The target is bacterial uL18, a protein of the large ribosomal subunit. The site considered here is a patch of loops, helix segments and a little strand, rich in lysine and arginine.

Target sequence: MDKNKKLQSKRLRRRRHVRNKLRGSADQPRLCIQRTLKHFACQVVDDQAGKTLLSASTRDKTVRDQVKAGGNCDAAALVGKLVAEKAAEAGVKTVKLDRGHNKYHGRVKAFADAAREAGLQF

Starting design, a helical minibinder of 89 residues: SLLRRIRRERRRIRETARYFLRRVRRVRDRRKRERLRGEVEDFLETGLEEIDQIYDLAPRDPARARKMLEELEEFVDEFAKDQERKLNQ

Co-folded model of the target and the binder:
């Protein structure tokens, strides 16, 4: 009886420990974001290879041409659509969203909703 | 002085955010309220980060810090105008 409860507890702790490690890979890269006052940017990163696969930003010409300002939810949504389109072209369907310390509201939520609507899975 | 002007703008950023967070609470539509609240909180968090960067830069490159501060002051004015417009829609 006590041995079985101890074994189950060890397995659960191990499974939680493994699940808490967040790393991007070529198959499921890490989608990370940066917010500043005037801009929103994101990168799709393969942590195993140590390189950025894709990026999109309100600083990009294509975004600047479509929005008046880079510091609002509309601009963040456009970045989300753009990175999802680039991911589709690159064959990246699924990512791990890394919000860092950014809260899931405002621009981050607008970005994420638009990226999902455009087909990116996370 | 430049440092006094930087401190004044830090206070103005906080006061602007506090004012609009109070206004946003009265918005009846939940989706609009949550969207506008998020924009004001983003403004506050990133505005304070930018003013801190200006403060750190000021001793090393005061001319550049002054230019960045002027651009930030203009942005805060435009943010307030945009938020007022959205609250009146």
């Amino acid at each position: 009886m006590d041995k079985n409860k101890k074994l189950q507890s060890k397995r659960l702790r191990r499974r939680r420990h493994v699940r808490n490690k967040l790393r991007g890979s070529a198959d499921q890269p890490r989608l990370c974001i940066q917010r500043t006052l005037k801009h929103f940017a994101c990168q799709v990163v393969d942590d195993q290879a140590g390189k950025t696969l894709l990026s999109a930003s309100t600083r990009d010409k294509t975004v600047r041409d479509q929005v008046k300002a880079g510091g609002n939810c509309d601009a963040a949504a456009l970045v989300g659509k753009l990175v999802a389109e680039k991911a589709a072209e690159a064959g990246v369907k699924t990512v791990k969203l890394d919000r860092g310390h950014n809260k899931y509201h405002g621009r981050v939520k607008a970005f994420a909703d638009a990226a999902r609507e455009a087909g990116l899975q996370f | 002085s430049l440092l006094r002007r930087i401190r004044r703008e830090r206070r103005r950023i906080r006061e602007t955010a506090r004012y609009f967070l109070r206004r946003v609470r009265r918005v009846r539509d939940r989706r609009k309220r949550e969207r506008l609240r998020g924009e004001v909180e983003d403004f506050l968090e990133t505005g304070l980060e930018e003013i801190d960067q200006i403060y750190d830069l000021a001793p090393r490159d005061p001319a550049r810090a002054r230019k960045m501060l002027e651009e930030l002051e203009e942005f805060v004015d435009e943010f307030a105008k945009d938020q007022e417009r959205k609250l009146n829609q």

All structures and all shifts in binding described here are computed, and none has been checked by measurement. Each mutant is made from the baseline, the best design so far, and compared with it. The starting design has no reliably modelled position on the target.

The first mutant carries E49->D in binder helix 2 and E71->D in helix 3, and predicted affinity is essentially unchanged. Both edits shorten an acidic side chain while keeping its charge. The binder's placement stays uncertain, and the starting design remains the baseline.

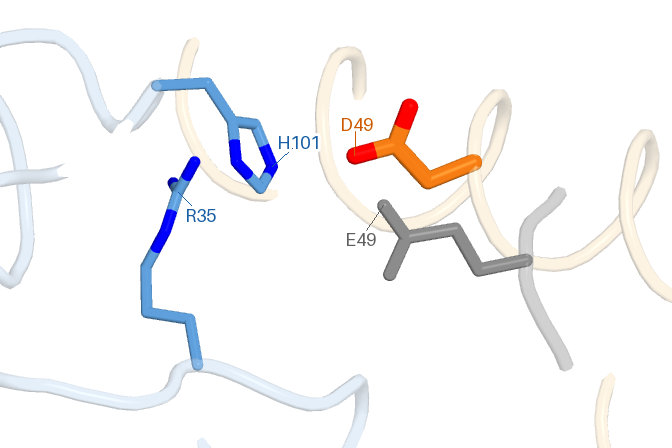
E49->D near target R35 and H101, with the old side chain gray, the new one orange and target residues blue. Only one of the repeated predictions is pictured each time, with dashes for its possible hydrogen bonds; the text counts only contacts that most of the models share.

Together, D42->Q, G47->V and E49->Q are predicted to weaken binding. Helix 2 loses two acids, which may matter against a basic target, but there are no dependable contacts to confirm this.

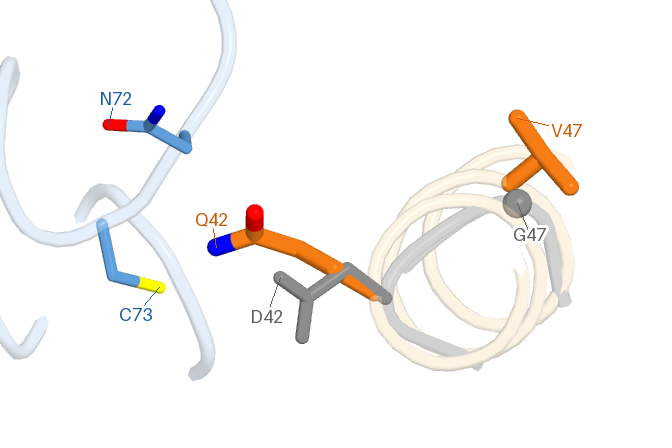
D42->Q and G47->V with target N72 and C73, the old binder overlaid on the new pose.

With E39->N, D42->S and E45->L, computed binding goes down. Helix 2 again gives up negative charge, though with the pose unresolved, that explanation remains a guess.

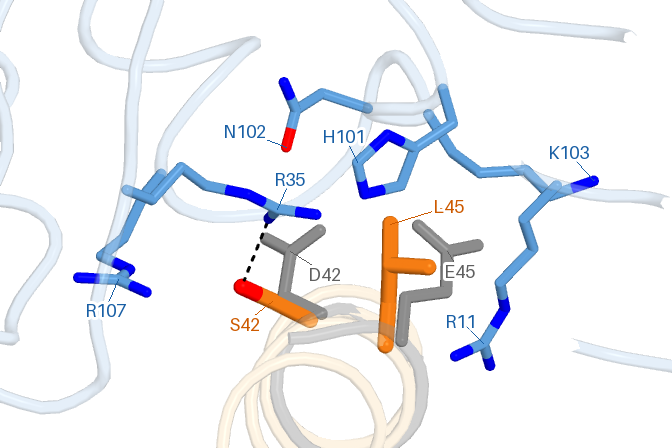
D42->S and E45->L with target R35, K103 and R107, the old binder overlaid on the new pose.

For F43->E, E45->D and E49->K, predicted affinity is lower. Helix 2 trades an aromatic ring for an acid, has one acid shortened and has another made basic. No trustworthy pose shows which matters, and the starting design stands.

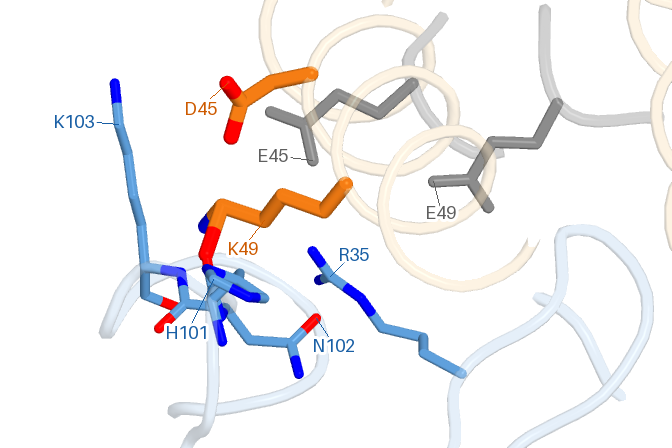
E45->D and E49->K near target R35, H101, N102 and K103.

The single edit E41->K, in helix 2, is predicted to strengthen binding. The binder now settles into a defined pose, with K41 against target H105. Lysine's long hydrocarbon stem may suit the histidine ring, or losing the acid may be what helps. This mutant becomes the baseline.

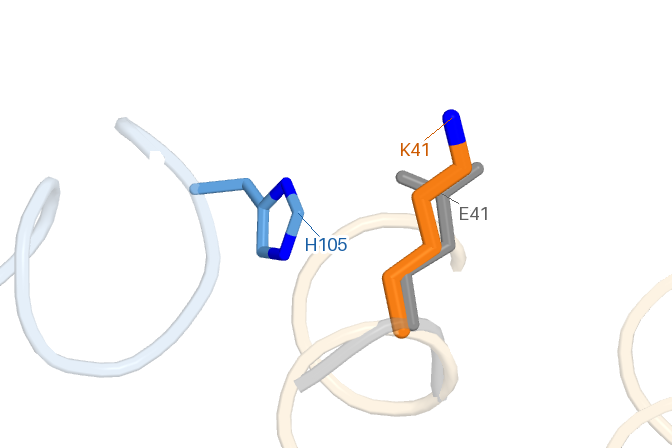
E41->K beside target H105, the old binder overlaid on the new pose.

When binder R35->D is paired with F79->N, predicted affinity increases. The old arginine in helix 2 has no lasting partner, whereas D35 forms a salt bridge with target K109. Binder T46 also gains a hydrogen bond to target R35. Position 79, in helix 3, makes no steady contact in either form, so the charge reversal is the likelier cause, though it is not tested alone. Both edits are kept.

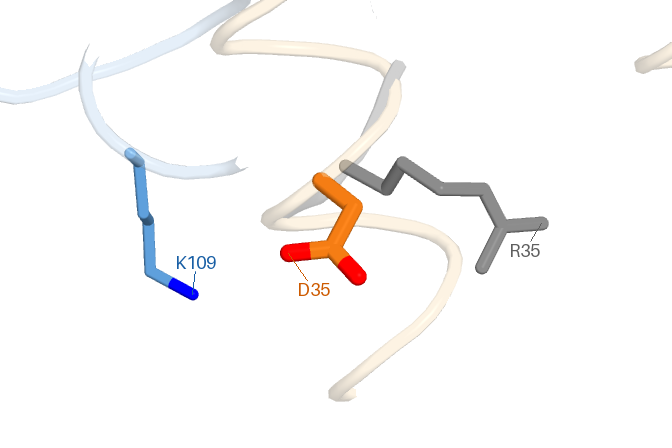
Binder R35->D beside target K109.

Combining K41->M, D61->N and F75->Y makes computed binding go up. M41 rests on target H105 as the lysine does, suggesting that this contact needs no positive charge. Y75 in helix 3 keeps an aromatic ring on target L37, and loop position 61 stays out of the interface. These similar contacts do not explain the gain. All three edits are carried forward.

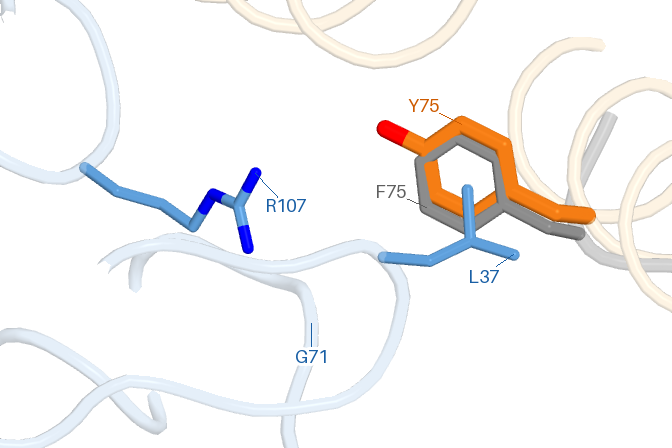
F75->Y with target L37, G71 and R107.

With binder D35->K, G38->L and Y75->F, predicted affinity decreases sharply. The model can no longer place the binder reliably. In the baseline, D35 pairs with target K109, so a lysine there would plausibly be repelled. Binder G38 just grazes target H105 and G106, where a leucine may not fit. The return to F75 is less suspect, since earlier baselines dock with it. None of these edits is kept.

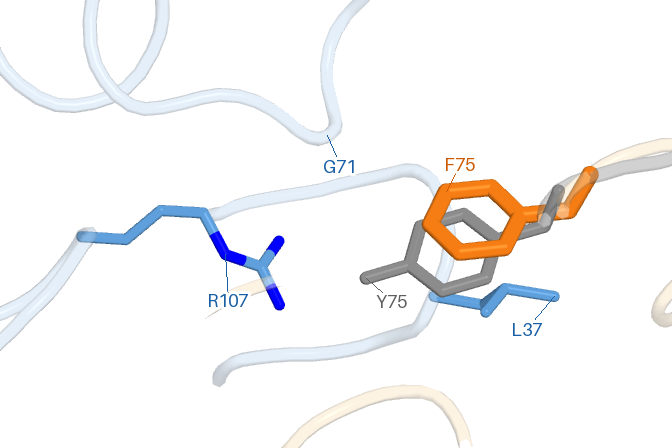
Y75->F with target L37, G71 and R107.

The mutant with M41->Y, E50->A and Y75->V is predicted to weaken binding. Y41 still lies on target H105, but A50 loses the contact that glutamate makes with target L37, and the smaller V75 meets both L37 and K38 of the target. Binder T46 exchanges its hydrogen bond to target R35 for packing against that residue and T36. The lost bond and thinner cover over L37 may both contribute.

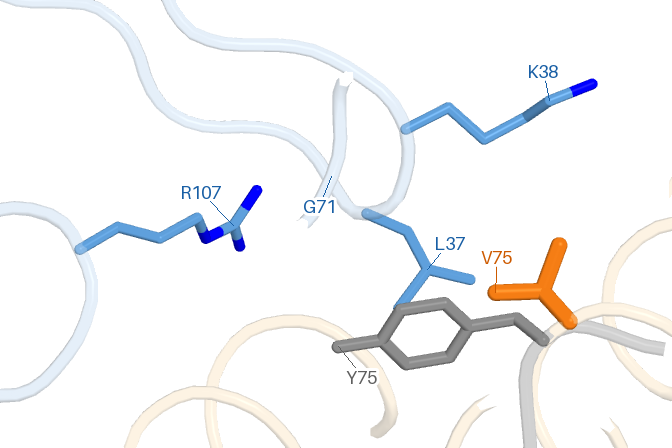
Y75->V with target L37, K38, G71 and R107.

Introducing E49->W, E50->W and L72->M sends computed binding far down. W49 only brushes target H101 and loses the light touch on target R35. Otherwise contacts grow: W50 covers target T36 as well as L37, M72 sits more firmly on L37, and binder E74 gains a salt bridge to target K38. The contacts therefore do not account for the drop, although replacing two acids with bulky rings beside a basic surface might.

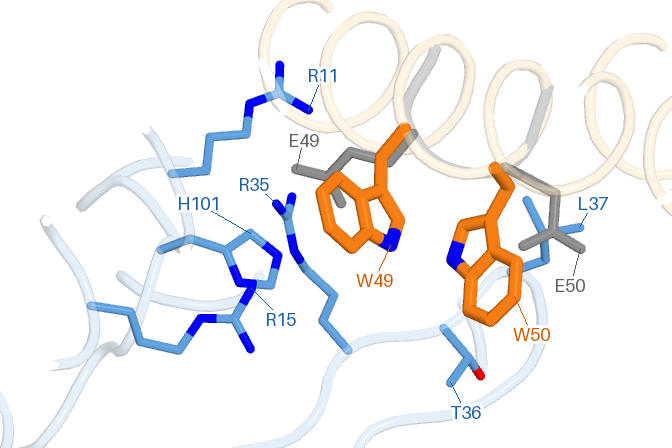
E50->W and E49->W with target R35, T36, L37 and H101, the old binder overlaid on the new pose.

Predicted affinity is much lower for binder G38->D, K67->E and K81->E. D38 presses on target H105, which the glycine only skims, and binder E45 loses its salt bridge to target K103. Positions 67 and 81 in helix 3 have no stable target contact before or after. One reading, consistent with the earlier leucine, is that a side chain at binder position 38 nudges helix 2 out of place.

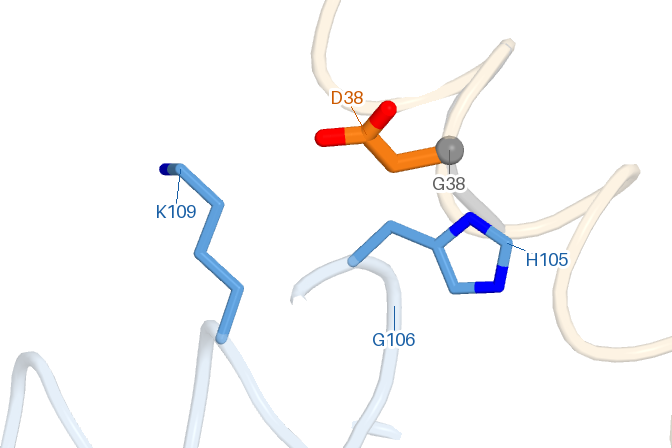
G38->D with target H105, G106 and K109, the old binder overlaid on the new pose.

Binder edits E39->W, T46->Y and E71->D are predicted to weaken binding greatly. The pose becomes uncertain. In the baseline, E39 lies against target C73, E71 lightly touches target L37 and K38, and T46 hydrogen-bonds to target R35 and R107 while leaning on L37. Tyrosine may be too large for the threonine's snug position, but its effect is not isolated.

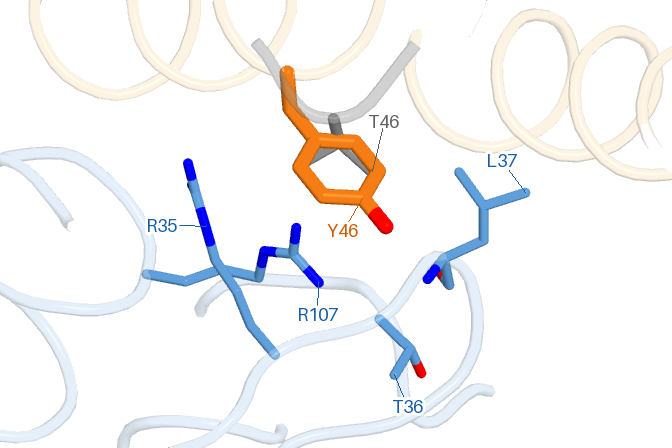
T46->Y with target R35, T36, L37 and R107.

With D42->Y and E45->T, computed binding goes down steeply. No dependable pose survives the removal of these two well-connected acids. D42 forms salt bridges with target R35 and R107, nestles against G106 and R107, and hydrogen-bonds to the R107 backbone. E45 bridges to target R35 and K103 and hydrogen-bonds to H105. Neutral side chains cannot replace those charge pairs, which probably explains the loss.

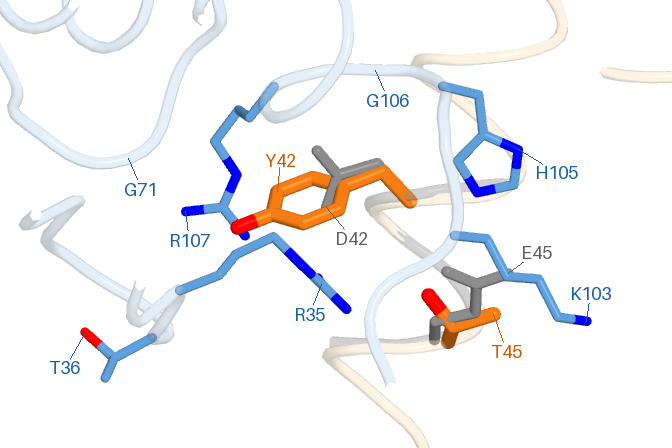
D42->Y and E45->T with target R35, K103, H105 and R107, the mutant overlaid on the baseline pose.

On its own, E50->L lowers predicted affinity. Both side chains lie against target L37, so the contacts offer no clear reason. Leucine looks a natural partner for another leucine, but glutamate may provide similar packing through its stem while adding a charge that suits the basic surroundings.

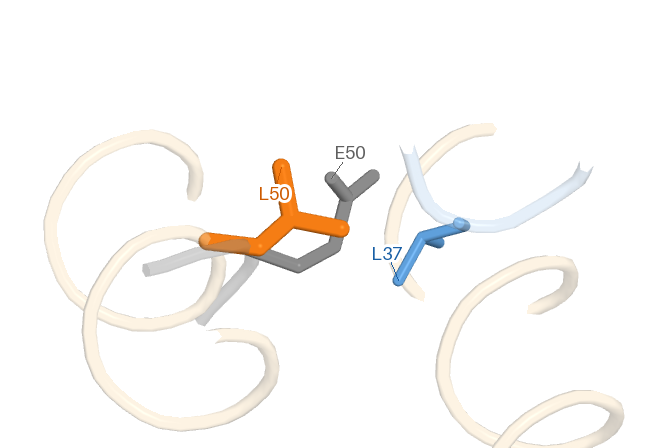
E50->L beside target L37.

For E45->N, T46->A and Y75->V, predicted affinity decreases by a wide margin. The binder again lacks a well-defined position. Asparagine cannot make the salt bridges of E45, alanine lacks the hydroxyl that T46 offers target R35 and R107, and valine presents less surface than tyrosine to target L37. Any of these could contribute.

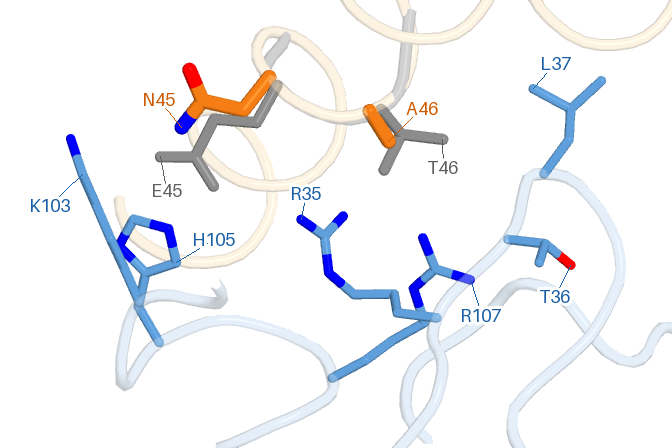
T46->A and E45->N with target R35, L37, K103, H105 and R107, the mutant overlaid on the baseline pose.

Computed binding goes down with M41->E and Y75->E. E41 stays on target H105 and adds a hydrogen bond to it, while E75 lies against target L37 and K38. Binder F43, T46 and E49 gain contacts with target L37, T36 and H101, respectively, but the salt bridge from binder D35 to target K109 disappears. That loss, or a charge beside the nonpolar L37, may outweigh the gains. Extra acids apparently do not help everywhere, and the baseline is unchanged.

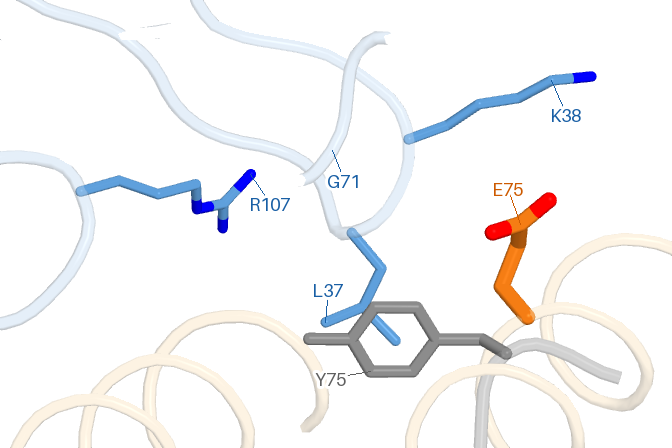
Y75->E with target L37, K38, G71 and R107.

Binder edits E39->W, D42->E and E71->V are predicted to strengthen binding greatly. Where E39 meets only target C73, the broad ring of W39 spans N72, C73 and R107. The longer E42 keeps the salt bridges to target R35 and R107 and the backbone hydrogen bond, and now packs against R35, H105 and R107. V71 remains at the fringe of target L37 and K38.

Elsewhere, binder L72 settles onto target L37, and binder R85 pairs with target D74, although binder D82 also comes near that acid. Binder T46 loses its contacts with target L37 and R107. Wider packing around preserved charge pairs is a plausible source of the gain, but no single edit can be credited. W39 also appears in a mutant with far lower predicted affinity, suggesting that its companions there are responsible. All three edits are kept.

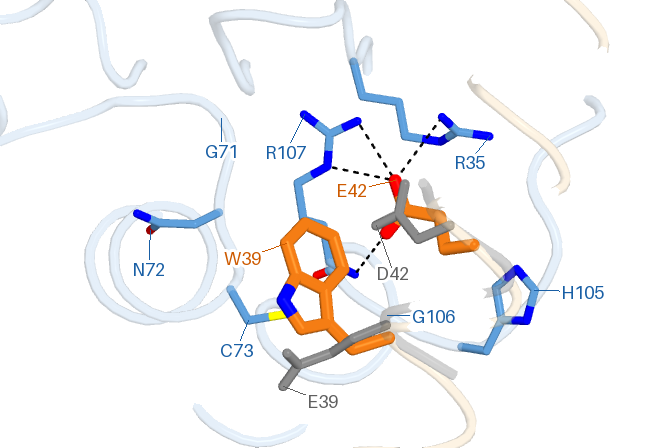
D42->E and E39->W with target R35, N72, C73, H105 and R107.

This mutant is the best design overall, with far higher predicted affinity than the start. It carries R35->D, E39->W, E41->M, D42->E, D61->N, E71->V, F75->Y and F79->N.

Final sequence: SLLRRIRRERRRIRETARYFLRRVRRVRDRRKREDLRGWVMEFLETGLEEIDQIYDLAPRNPARARKMLEVLEEYVDENAKDQERKLNQ

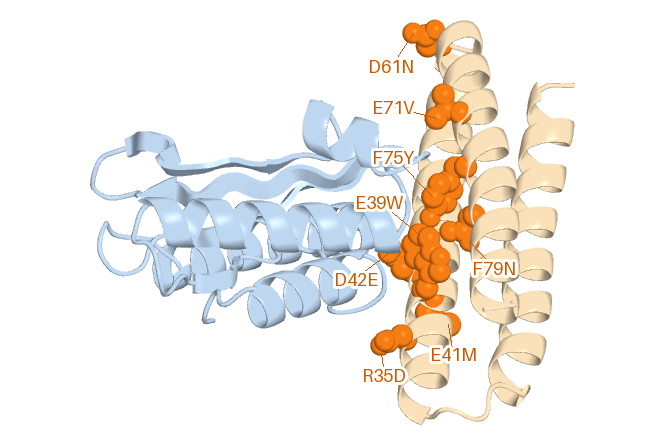
The whole final complex, with the target pale blue, the binder pale orange and side chains that differ from the start as orange spheres.

The predictions favor a binder whose helix 2 sets acids against specific basic residues: position 35 against target K109, position 42 against target R35 and R107, and position 45 against target K103. Around them, the favored design has tryptophan at 39 over target N72, C73 and R107, methionine at 41, and a small hydroxyl side chain at 46 for target R35. Binder E50, L72 and an aromatic residue at 75 cover target L37, while binder R85 and K86 in helix 3 pair with target D74.

The predictions disfavor glutamate at binder position 41 and leucine at 50. On the less direct evidence of combined edits, they also argue against neutralizing 42 or 45, placing a positive charge at 35, replacing the glycine at 38, putting a bulky ring or alanine at 46, and removing the ring at 75.